The target is a bacterial Rieske domain-containing protein.

Target sequence: MSDVERKIKKIKVAHVEDVQENQAIGIEVEGISFLIVKKDGKIYVFEDRCSHQEMPISENYDLEGGKLICMWHGAEFELETGKNLSMPAPAPIKKFETEINNGEIFVIIE

Starting nanobody, numbered sequentially along the chain as the target is: DVQLQESGGGSVQAGGSLTLSCTASGLILSSINVGWYRQAPGKERELIATIFSAGRIRYKDSVQGRFIITRDNTGDNTKSTVTLQMNRLKPEDTAVYYCNTFDLDTFTKTWGQGTRVTVSS

Backbone model:
Amino acid sequence: MSDVERKIKKIKVAHVEDVQENQAIGIEVEGISFLIVKKDGKIYVFEDRCSHQEMPISENYDLEGGKLICMWHGAEFELETGKNLSMPAPAPIKKFETEINNGEIFVIIE
Amino acid sequence: DVQLQESGGGSVQAGGSLTLSCTASGLILSSINVGWYRQAPGKERELIATIFSAGRIRYKDSVQGRFIITRDNTGDNTKSTVTLQMNRLKPEDTAVYYCNTFDLDTFTKTWGQGTRVTVSS
């Protein structure tokens, strides 16, 4: 057990089975709203908050190509990075580093 | 209450065109996104076109360049019509087509009953 591991906060947000291929779900854990996306077998986790008007992406979204689309106003984000790709989003959405252990999805904070 | 009425479905040969209409009543137009979805037999419902409240339009890649969504906001604000002009139809476009409204103020989704489109090879 290293001192580095005691300084890293990991939050369990879901099981991999909770999200289907080409799907996104929203979950609130420890006061943070997480958006969990499964695409091409890969898990991505973002803050569930569109940069345009902070609307929850999990409630109204589409996935196409390598894009996550907030369907509230049509903002597009790059799935790999959270980078904003189109109007009206003025900034990226926050992407979290993740770790998967025994089918459990953890988000790494700090 | 929001009420949706779809029309314009039917049968057409491949390469043909159809125009679908969705008439919505009881809506505040400035806060409404309108989408067209379709569901082919044995498949999940998929979003194919959206016109957002501010007028931005988005198409699914498979229909981009063939389908045109428009919204008539010039008349009575208590009634609006959204059309989907479908050109160069292919047998894979065979599906039940649904219009959907999403009210940005109330977070309420409303679905039509669907209109069937059959494209023969």
């Amino acid at each position: 057990m290293s001192d580095v591991e005691r300084k890293i906060k990991k939050i369990k947000v879901a099981h991999v089975e909770d999200v289907q291929e080409n799907q996104a779900i929203g979950i609130e854990v420890e006061g943070i709203s997480f958006l969990i996306v499964k695409k091409d077998g890969k898990i991505y986790v973002f803050e569930d908050r569109c940069s345009h008007q902070e609307m929850p992406i999990s409630e109204n979204y589409d996935l196409e190509g390598g894009k996550l689309i907030c369907m509230w106003h049509g903002a597009e984000f790059e799935l790999e990075t959270g980078k904003n790709l189109s109007m009206p989003a003025p900034a990226p959405i926050k992407k979290f580093e993740t770790e998967i252990n025994n089918g459990e999805i953890f988000v790494i904070i700090e | 209450d929001v009420q949706l009425q779809e029309s314009g479905g039917g049968s057409v040969q491949a390469g043909g065109s159809l125009t679908l209409s969705c008439t919505a009543s009881g809506l505040i137009l400035s806060s409404i996104n309108v989408g067209w979805y379709r569901q082919a037999p044995g498949k999940e419902r998929e979003l194919i076109a959206t016109i957002f409240s501010a007028g931005r339009i988005r198409y699914k890649d498979s229909v981009q360049g063939r389908f045109i969504i428009t919204r008539d906001n010039t008349g009575d604000n208590t009634k609006s019509t959204v059309t989907l002009q479908m050109n160069r139809l292919k047998p894979e476009d065979t599906a039940v087509y649904y219009c959907n409204t999403f009210d940005l103020d109330t977070f309420t989704k409303t679905w039509g009953q669907g209109t069937r489109v059959t494209v023969s090879s």

Every structure and binding effect described here is predicted by computation, and none is measured.

## Round 1: R58M

The binder's Arg58, in CDR2, forms salt bridges with the target's Asp62, Glu64 and Glu76 and rests against Ile69. With R58M, the design is less likely to bind, by the model, so the starting nanobody remains the reference, the best design so far. No reliable pose emerges. Methionine could still cover Ile69, but it probably leaves the nearby carboxylates without a polar partner.

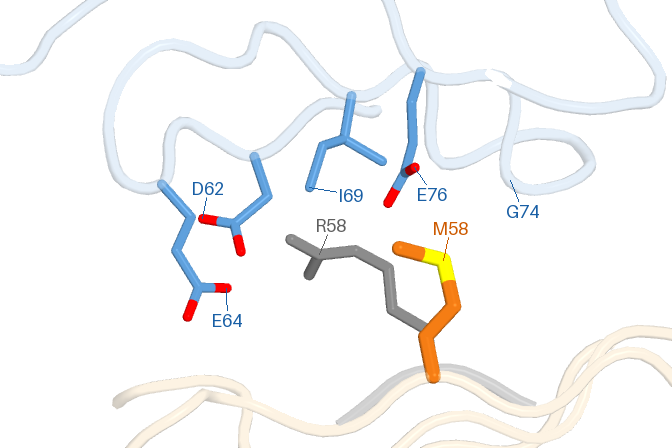
R58M near the target's Asp62, Glu64, Ile69 and Glu76, with the old side chain in gray, the new one in orange and target residues in blue. These views use one predicted model apiece and draw its polar contacts as dashes; some don't hold up in repeat predictions, and the text doesn't count them.

## Round 2: F52V/R58I

Phe52, also in CDR2, lies against the target's Met71, Trp72, His73 and Gly74, while Arg58 faces the acidic cluster. The model rates F52V/R58I less likely to bind, and both changes are dropped. The complex is too uncertain to inspect. Valine covers much less surface than a phenyl ring, and isoleucine cannot hydrogen bond to the acids, so either could be responsible.

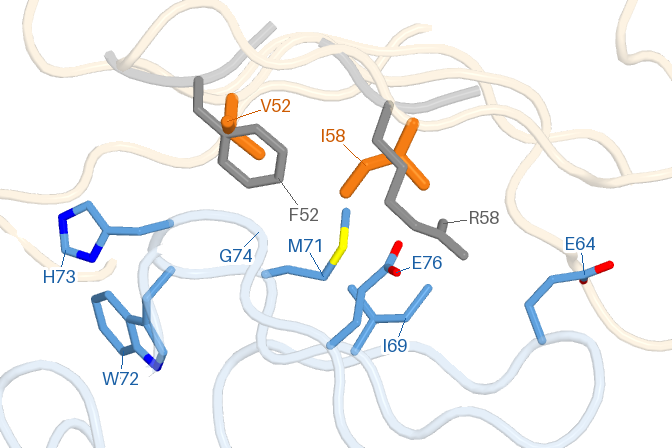
F52V/R58I beside the target's Glu64, Ile69, Met71 to Gly74 and Glu76.

## Round 3: F52I/F107Y

This round changes Phe52, on the target's Met71 to Gly74 loop, and CDR3's Phe107, which contacts the target's Met55 and Trp72. The pair makes binding less likely, by the model, and is not kept. There is no dependable pose. Branched isoleucine may fit the loop less well than a flat ring, though the added hydroxyl at 107 could also contribute.

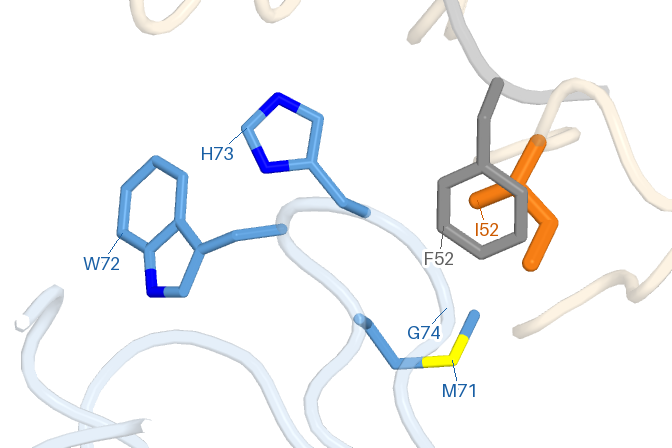
F52I with the target's Met71, Trp72, His73 and Gly74.

## Round 4: F102K/F107D

Both of these CDR3 phenylalanines touch the target's Trp72, and Phe107 also reaches Met55. F102K/F107D is predicted to be less likely to bind, and the reference stands. The model cannot place this binder with confidence. Two rings leave Trp72 at once, and the aspartate brings negative charge to an already acidic surface, either of which could be costly.

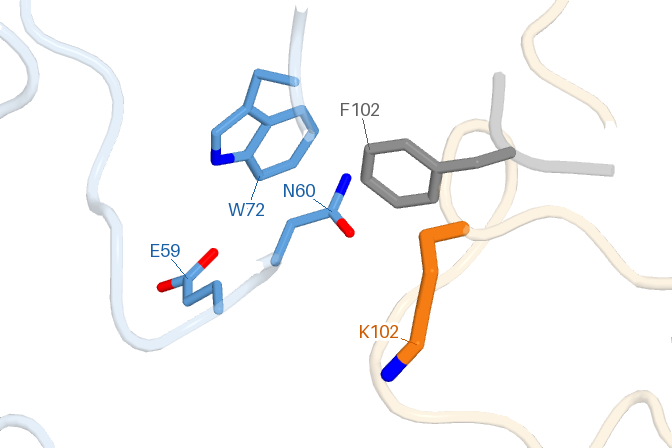
F102K near the target's Glu59, Asn60 and Trp72.

## Round 5: N33Y/R56G

Asn33, in CDR1, hydrogen bonds to the backbone of the target's Met71 and Trp72. Arg56, in CDR2, does the same at Gly74 and Met87 and forms a salt bridge with Glu76. By the model, N33Y/R56G is less likely to bind, so it is discarded. No clear pose results. Tyrosine is probably too large to reproduce the close amide bonds, and glycine has no side chain to offer, but their effects cannot be separated.

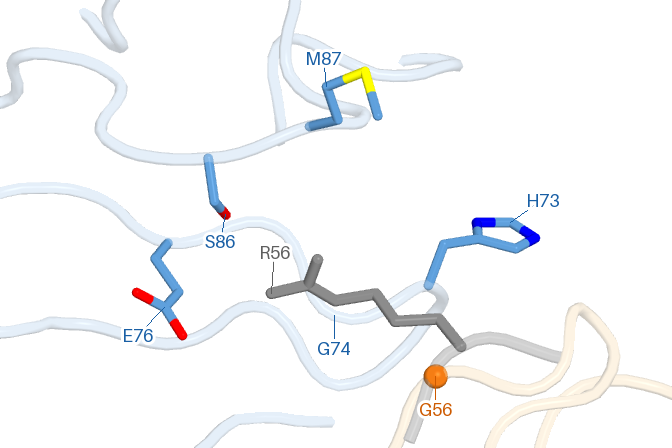
R56G near the target's Gly74, Glu76, Ser86 and Met87.

## Round 6: L29V

Leu29 sits in CDR1 and has no consistent contact with the target. L29V is about as likely to bind as the reference, by the model, and is not adopted. Valine also stays clear of the target, which likely explains why the smaller side chain matters so little.

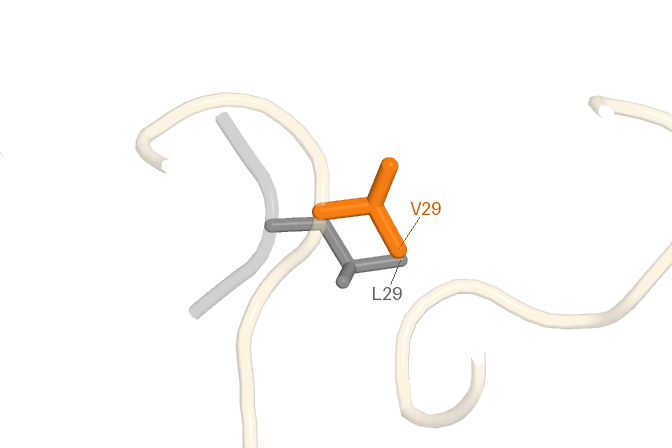
L29V, with no target residue near enough to draw.

## Round 7: R56H/K109N

Arg56 bonds to the target's Glu76 and to backbone at Gly74 and Met87, whereas Lys109, in CDR3, only grazes Glu59 and Asn60. R56H/K109N leaves the predicted likelihood of binding about level, and the reference is unchanged. His56 simply rests on Gly74, and Asn109 makes no lasting contact. The arginine's polar bonds therefore seem dispensable in this setting.

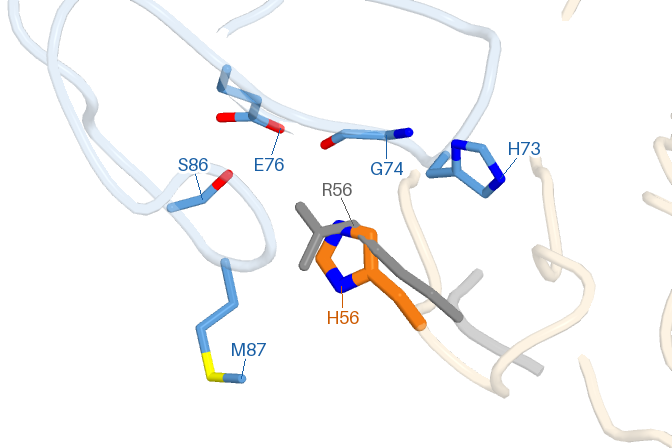
R56H beside the target's Gly74, Glu76, Ser86 and Met87.

## Round 8: T50A/F102Y

Thr50, in CDR2, contacts the target's Met71, and Phe102 contacts Trp72. The model finds T50A/F102Y neither more nor less likely to bind to any clear degree, so neither change is carried forward. Ala50 hardly reaches Met71, while Tyr102 keeps Trp72 and adds Asn60. A small loss may offset a small gain, or both changes may be neutral.

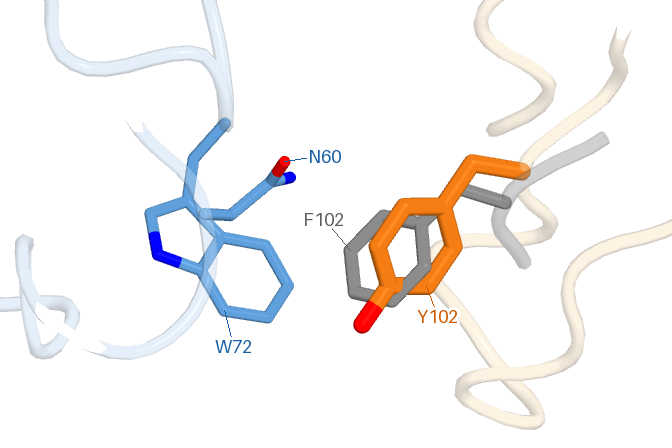
F102Y with the target's Asn60 and Trp72.

## Round 9: T50V/F52M

Thr50 and Phe52 share the target's Met71, with Phe52 extending across Trp72, His73 and Gly74. T50V/F52M comes out less likely to bind, by the model, and is set aside. Its pose is unreliable. Valine is close to threonine in shape, so suspicion falls on swapping a rigid ring for flexible methionine, although that change is not tested alone.

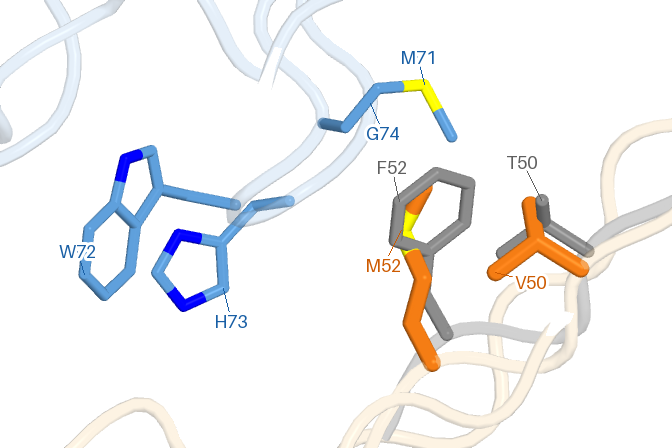
T50V/F52M against the target's Met71 to Gly74.

## Round 10: A54G/F107K

Ala54, in CDR2, makes no regular contact, and Phe107 lies against the target's Met55 and Trp72. With A54G/F107K, the design is more likely to bind, by the model, and becomes the reference. Lys107 gives up Met55 but stays on Trp72 and gains a salt bridge with Glu59. Lysine plausibly suits this spot because its hydrocarbon stem can lie on the indole while its tip reaches the acid. Gly54 remains out of contact, but could help through backbone flexibility.

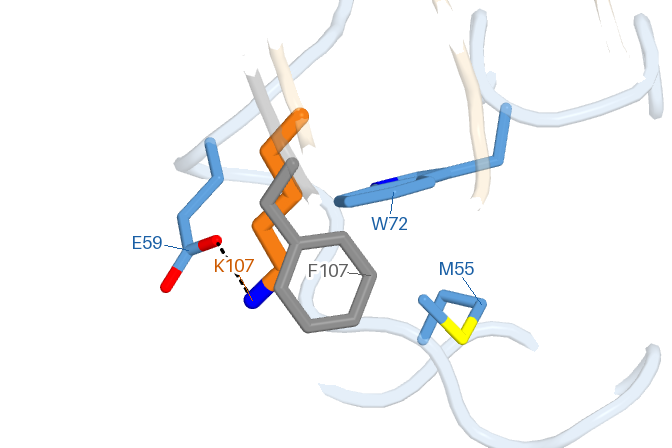
F107K with the target's Met55, Glu59 and Trp72.

## Round 11: N33K/L104K

Asn33 bonds to the backbone of the target's Met71 and Trp72, and Leu104, in CDR3, leans on Trp72. N33K/L104K is far less likely to bind, by the model, and is rejected. No trustworthy pose is found. Lysine at 33 probably cannot replace the short amide, and lysine at 104 may bring a charge to Trp72 with no acid close enough to pair with it.

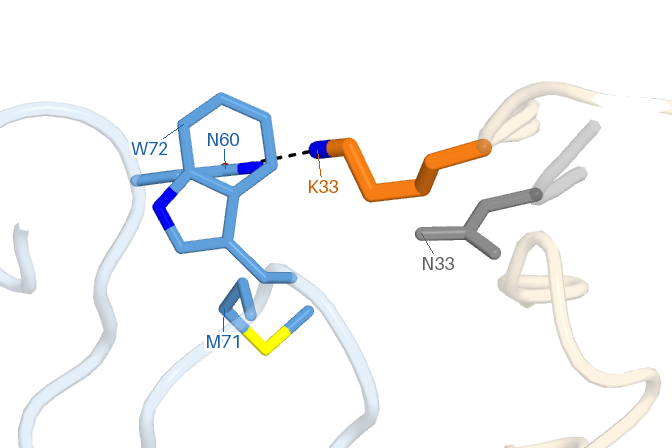
N33K near the target's Asn60, Met71 and Trp72.

## Round 12: F52L/R58K

Phe52 covers the target's Met71 to Gly74, and Arg58 pairs with Asp62, Glu64 and Glu76. In the model, F52L/R58K makes binding much less likely, and the reference holds. Again the pose is unresolved. Each change preserves a broad property, hydrophobicity or charge, but removes a flat group, which suggests that shape matters at one or both sites.

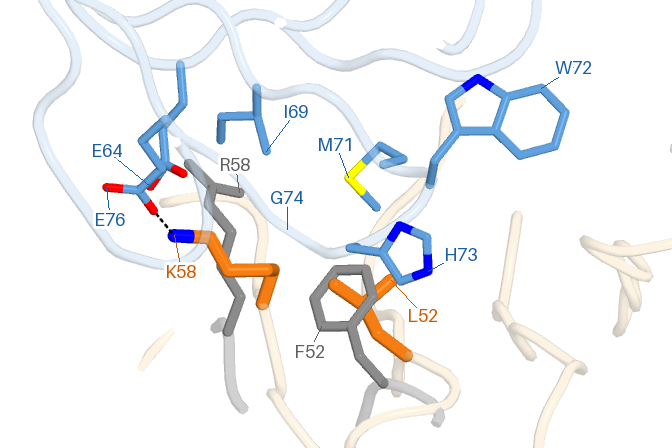
F52L/R58K beside the target's Glu64, Ile69, Met71 to Gly74 and Glu76.

## Round 13: R56K

In the current reference, Arg56 touches the target's Gly74, forms a salt bridge with Glu76, and hydrogen bonds to Ser86 and the Met87 backbone. R56K is more likely to bind, by the model, and is carried forward. Lys56 keeps all of these contacts and adds a hydrogen bond to the Gly74 backbone, while the binder's Leu104 now also meets His73. This single change earns the credit, perhaps because a compact ammonium tip fits among the surrounding oxygens better than a broad guanidinium.

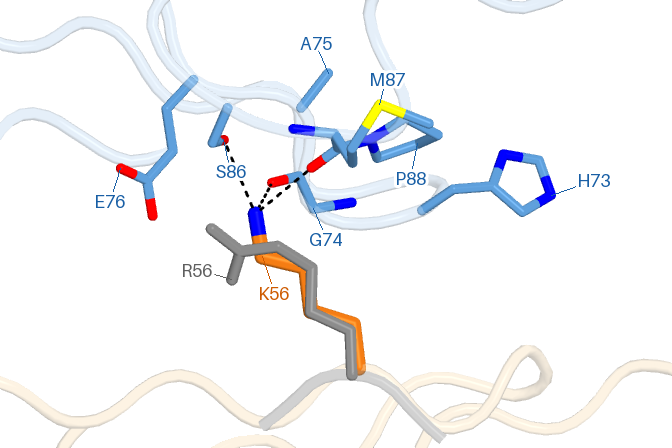
R56K among the target's Gly74, Glu76, Ser86 and Met87.

## Round 14: R58H/L104I

Arg58 still has its three salt bridges and its contact with the target's Ile69, and Leu104 touches Trp72 and His73. The model judges R58H/L104I more likely to bind, making it the new reference.

His58 loses the salt bridges, but hydrogen bonds to Asp62 and lies on Ile69 and Met71. Ile104 keeps the leucine's partners. Elsewhere on the binder, framework Lys60 gains packing and a salt bridge with Asp62, and Lys56 gains packing on Glu76 while losing its Gly74 backbone bond. A polar ring at 58 may cover the hydrophobic patch while leaving the acid to Lys60, though Ile104 could share in the gain.

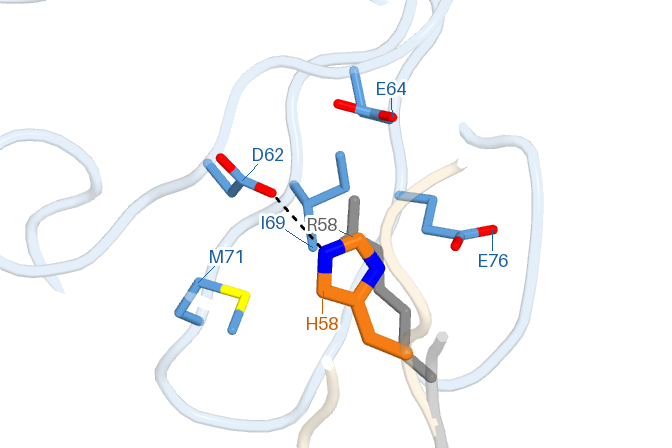
R58H with the target's Asp62, Glu64, Ile69, Met71 and Glu76.

## Round 15: V34T/H58Y

Val34, in CDR1, has no stable contact, while His58 bonds to the target's Asp62 and touches Ile69 and Met71. V34T/H58Y raises the modelled likelihood of binding, and both changes enter the reference. Tyr58 retains the histidine's contacts and also packs against Asp62, and the binder's Lys56 recovers its Gly74 backbone bond. The larger ring plausibly fills the site better while still donating a hydrogen bond. Thr34 stays off the target, but an indirect effect is possible.

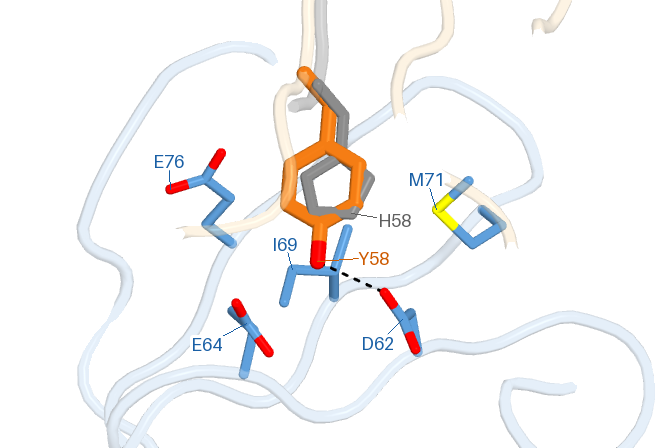
H58Y with the target's Asp62, Glu64, Ile69, Met71 and Glu76.

## Round 16: Y58R/K107R

Tyr58 spans the target's Asp62, Ile69 and Met71, and Lys107 links Glu59 and Trp72. Y58R/K107R is less likely to bind, by the model, and is not retained. Arg58 restores three salt bridges but leaves Met71, and the binder's Lys60 loses its hold on Asp62 and the Leu63 backbone. Arg107 keeps the lysine's contacts, and the binder's Phe102 picks up Asn60. The cost probably arises at 58, where arginine seems to compete with Lys60.

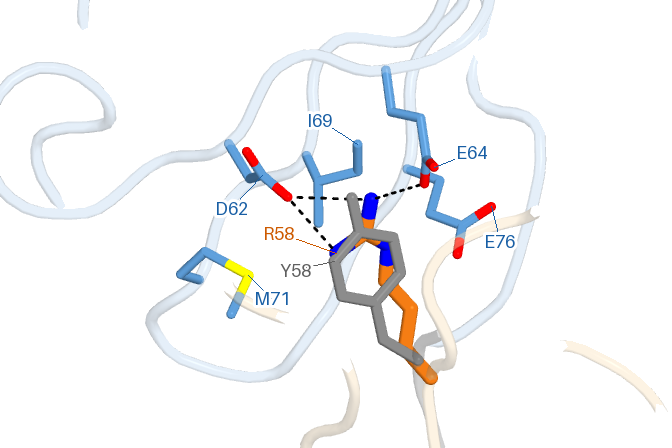
Y58R near the target's Asp62, Glu64, Ile69, Met71 and Glu76.

## Round 17: L29I

Leu29 still makes no persistent contact with the target. By the model, L29I is roughly as likely to bind as the reference, which stays in place. Isoleucine is also out of contact, so this position appears indifferent among the aliphatic side chains tried.

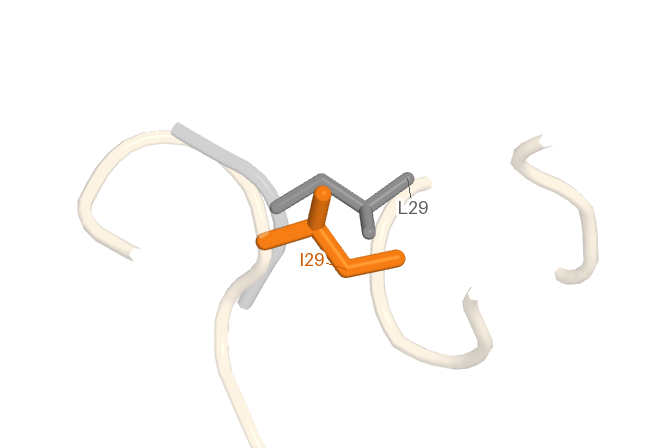
L29I, with no target residue close enough to show.

## Round 18: K56Y/Y58R

Lys56 bonds to the target's Glu76, Ser86 and the Gly74 and Met87 backbone, while Tyr58 sits on Asp62, Ile69 and Met71. K56Y/Y58R is predicted to be far less likely to bind and is dropped. Tyr56 loses every polar bond and lies on Met87 and Pro88. Arg58 regains its salt bridges, and the binder's Lys60 again lets go of Asp62 and Leu63. The fall is steeper than in round 16, suggesting that tyrosine at 56 adds a cost, perhaps because it leaves even the Gly74 contact that histidine kept.

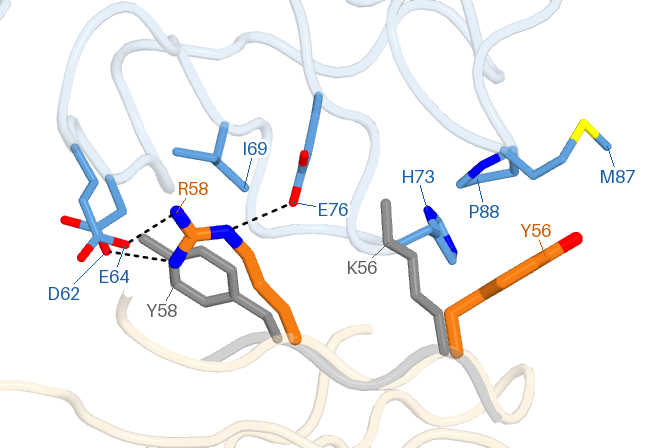
K56Y/Y58R near the target's Asp62, Glu64, Ile69, Glu76, Met87 and Pro88.

## Round 19: S53N/Y58K

Ser53, in CDR2, only brushes the target's His73, and Tyr58 contacts Asp62, Ile69 and Met71. With S53N/Y58K, binding is much less likely, by the model, and the reference is kept. Asn53 lightly touches Trp72 and His73. Lys58 keeps Ile69 and pairs with Glu64 and Glu76, but leaves Asp62 and Met71 and comes near the target's Lys67. The binder's Phe102 gains Asn60, while its Lys60 loses Asp62 and Leu63. Charge repulsion and the lost ring are likely causes, although Asn53 is not ruled out.

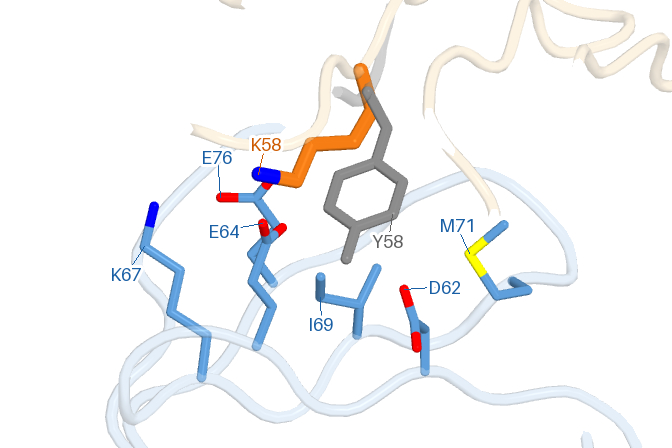
Y58K with the target's Asp62, Glu64, Lys67, Ile69, Met71 and Glu76.

## The final design and what the target wants

The best design comes from round 15 and carries V34T/A54G/R56K/R58Y/L104I/F107K. By the model, it is far more likely to bind than the starting nanobody, with moderate confidence in the predicted interface.

Final sequence: DVQLQESGGGSVQAGGSLTLSCTASGLILSSINTGWYRQAPGKERELIATIFSGGKIYYKDSVQGRFIITRDNTGDNTKSTVTLQMNRLKPEDTAVYYCNTFDIDTKTKTWGQGTRVTVSS

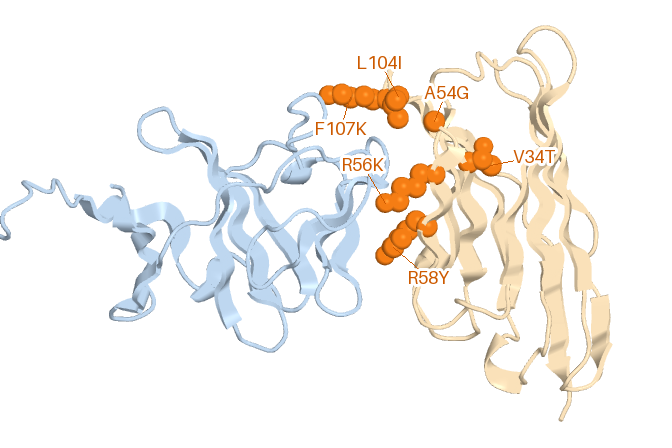
The final complex, with the target in pale blue, the binder in pale orange and side chains that differ from the start as orange spheres.

The predictions favor close coverage of the target's Met71 to Gly74 loop. The binder's Phe52 spans it, Asn33 bonds to its backbone, Thr50 touches Met71, and Phe102 and Ile104 meet Trp72. Every design that replaces Phe52 or Asn33 fares worse, although always alongside a second change, so the ring and the small amide are best kept.

Around that loop, the predictions favor lysines that each have an acidic partner on the target: Lys56 at Glu76 and the neighboring backbone, Lys60 at Asp62 and Glu64, and Lys107 at Glu59, with its stem on Trp72. At binder position 58 they favor a ring that can hydrogen bond, with tyrosine in the best design, reaching Asp62 while covering Ile69 and Met71.

The predictions argue against a purely hydrophobic chain at 58, and against arginine or lysine there despite their salt bridges. Aliphatic replacements at 52, tyrosine at 56, and lysine at 33, 102 or 104 appear only in poorer designs. Adding positive charge is not enough on this acidic target: it seems to help where it reaches an acid without displacing a neighbor or uncovering the hydrophobic loop.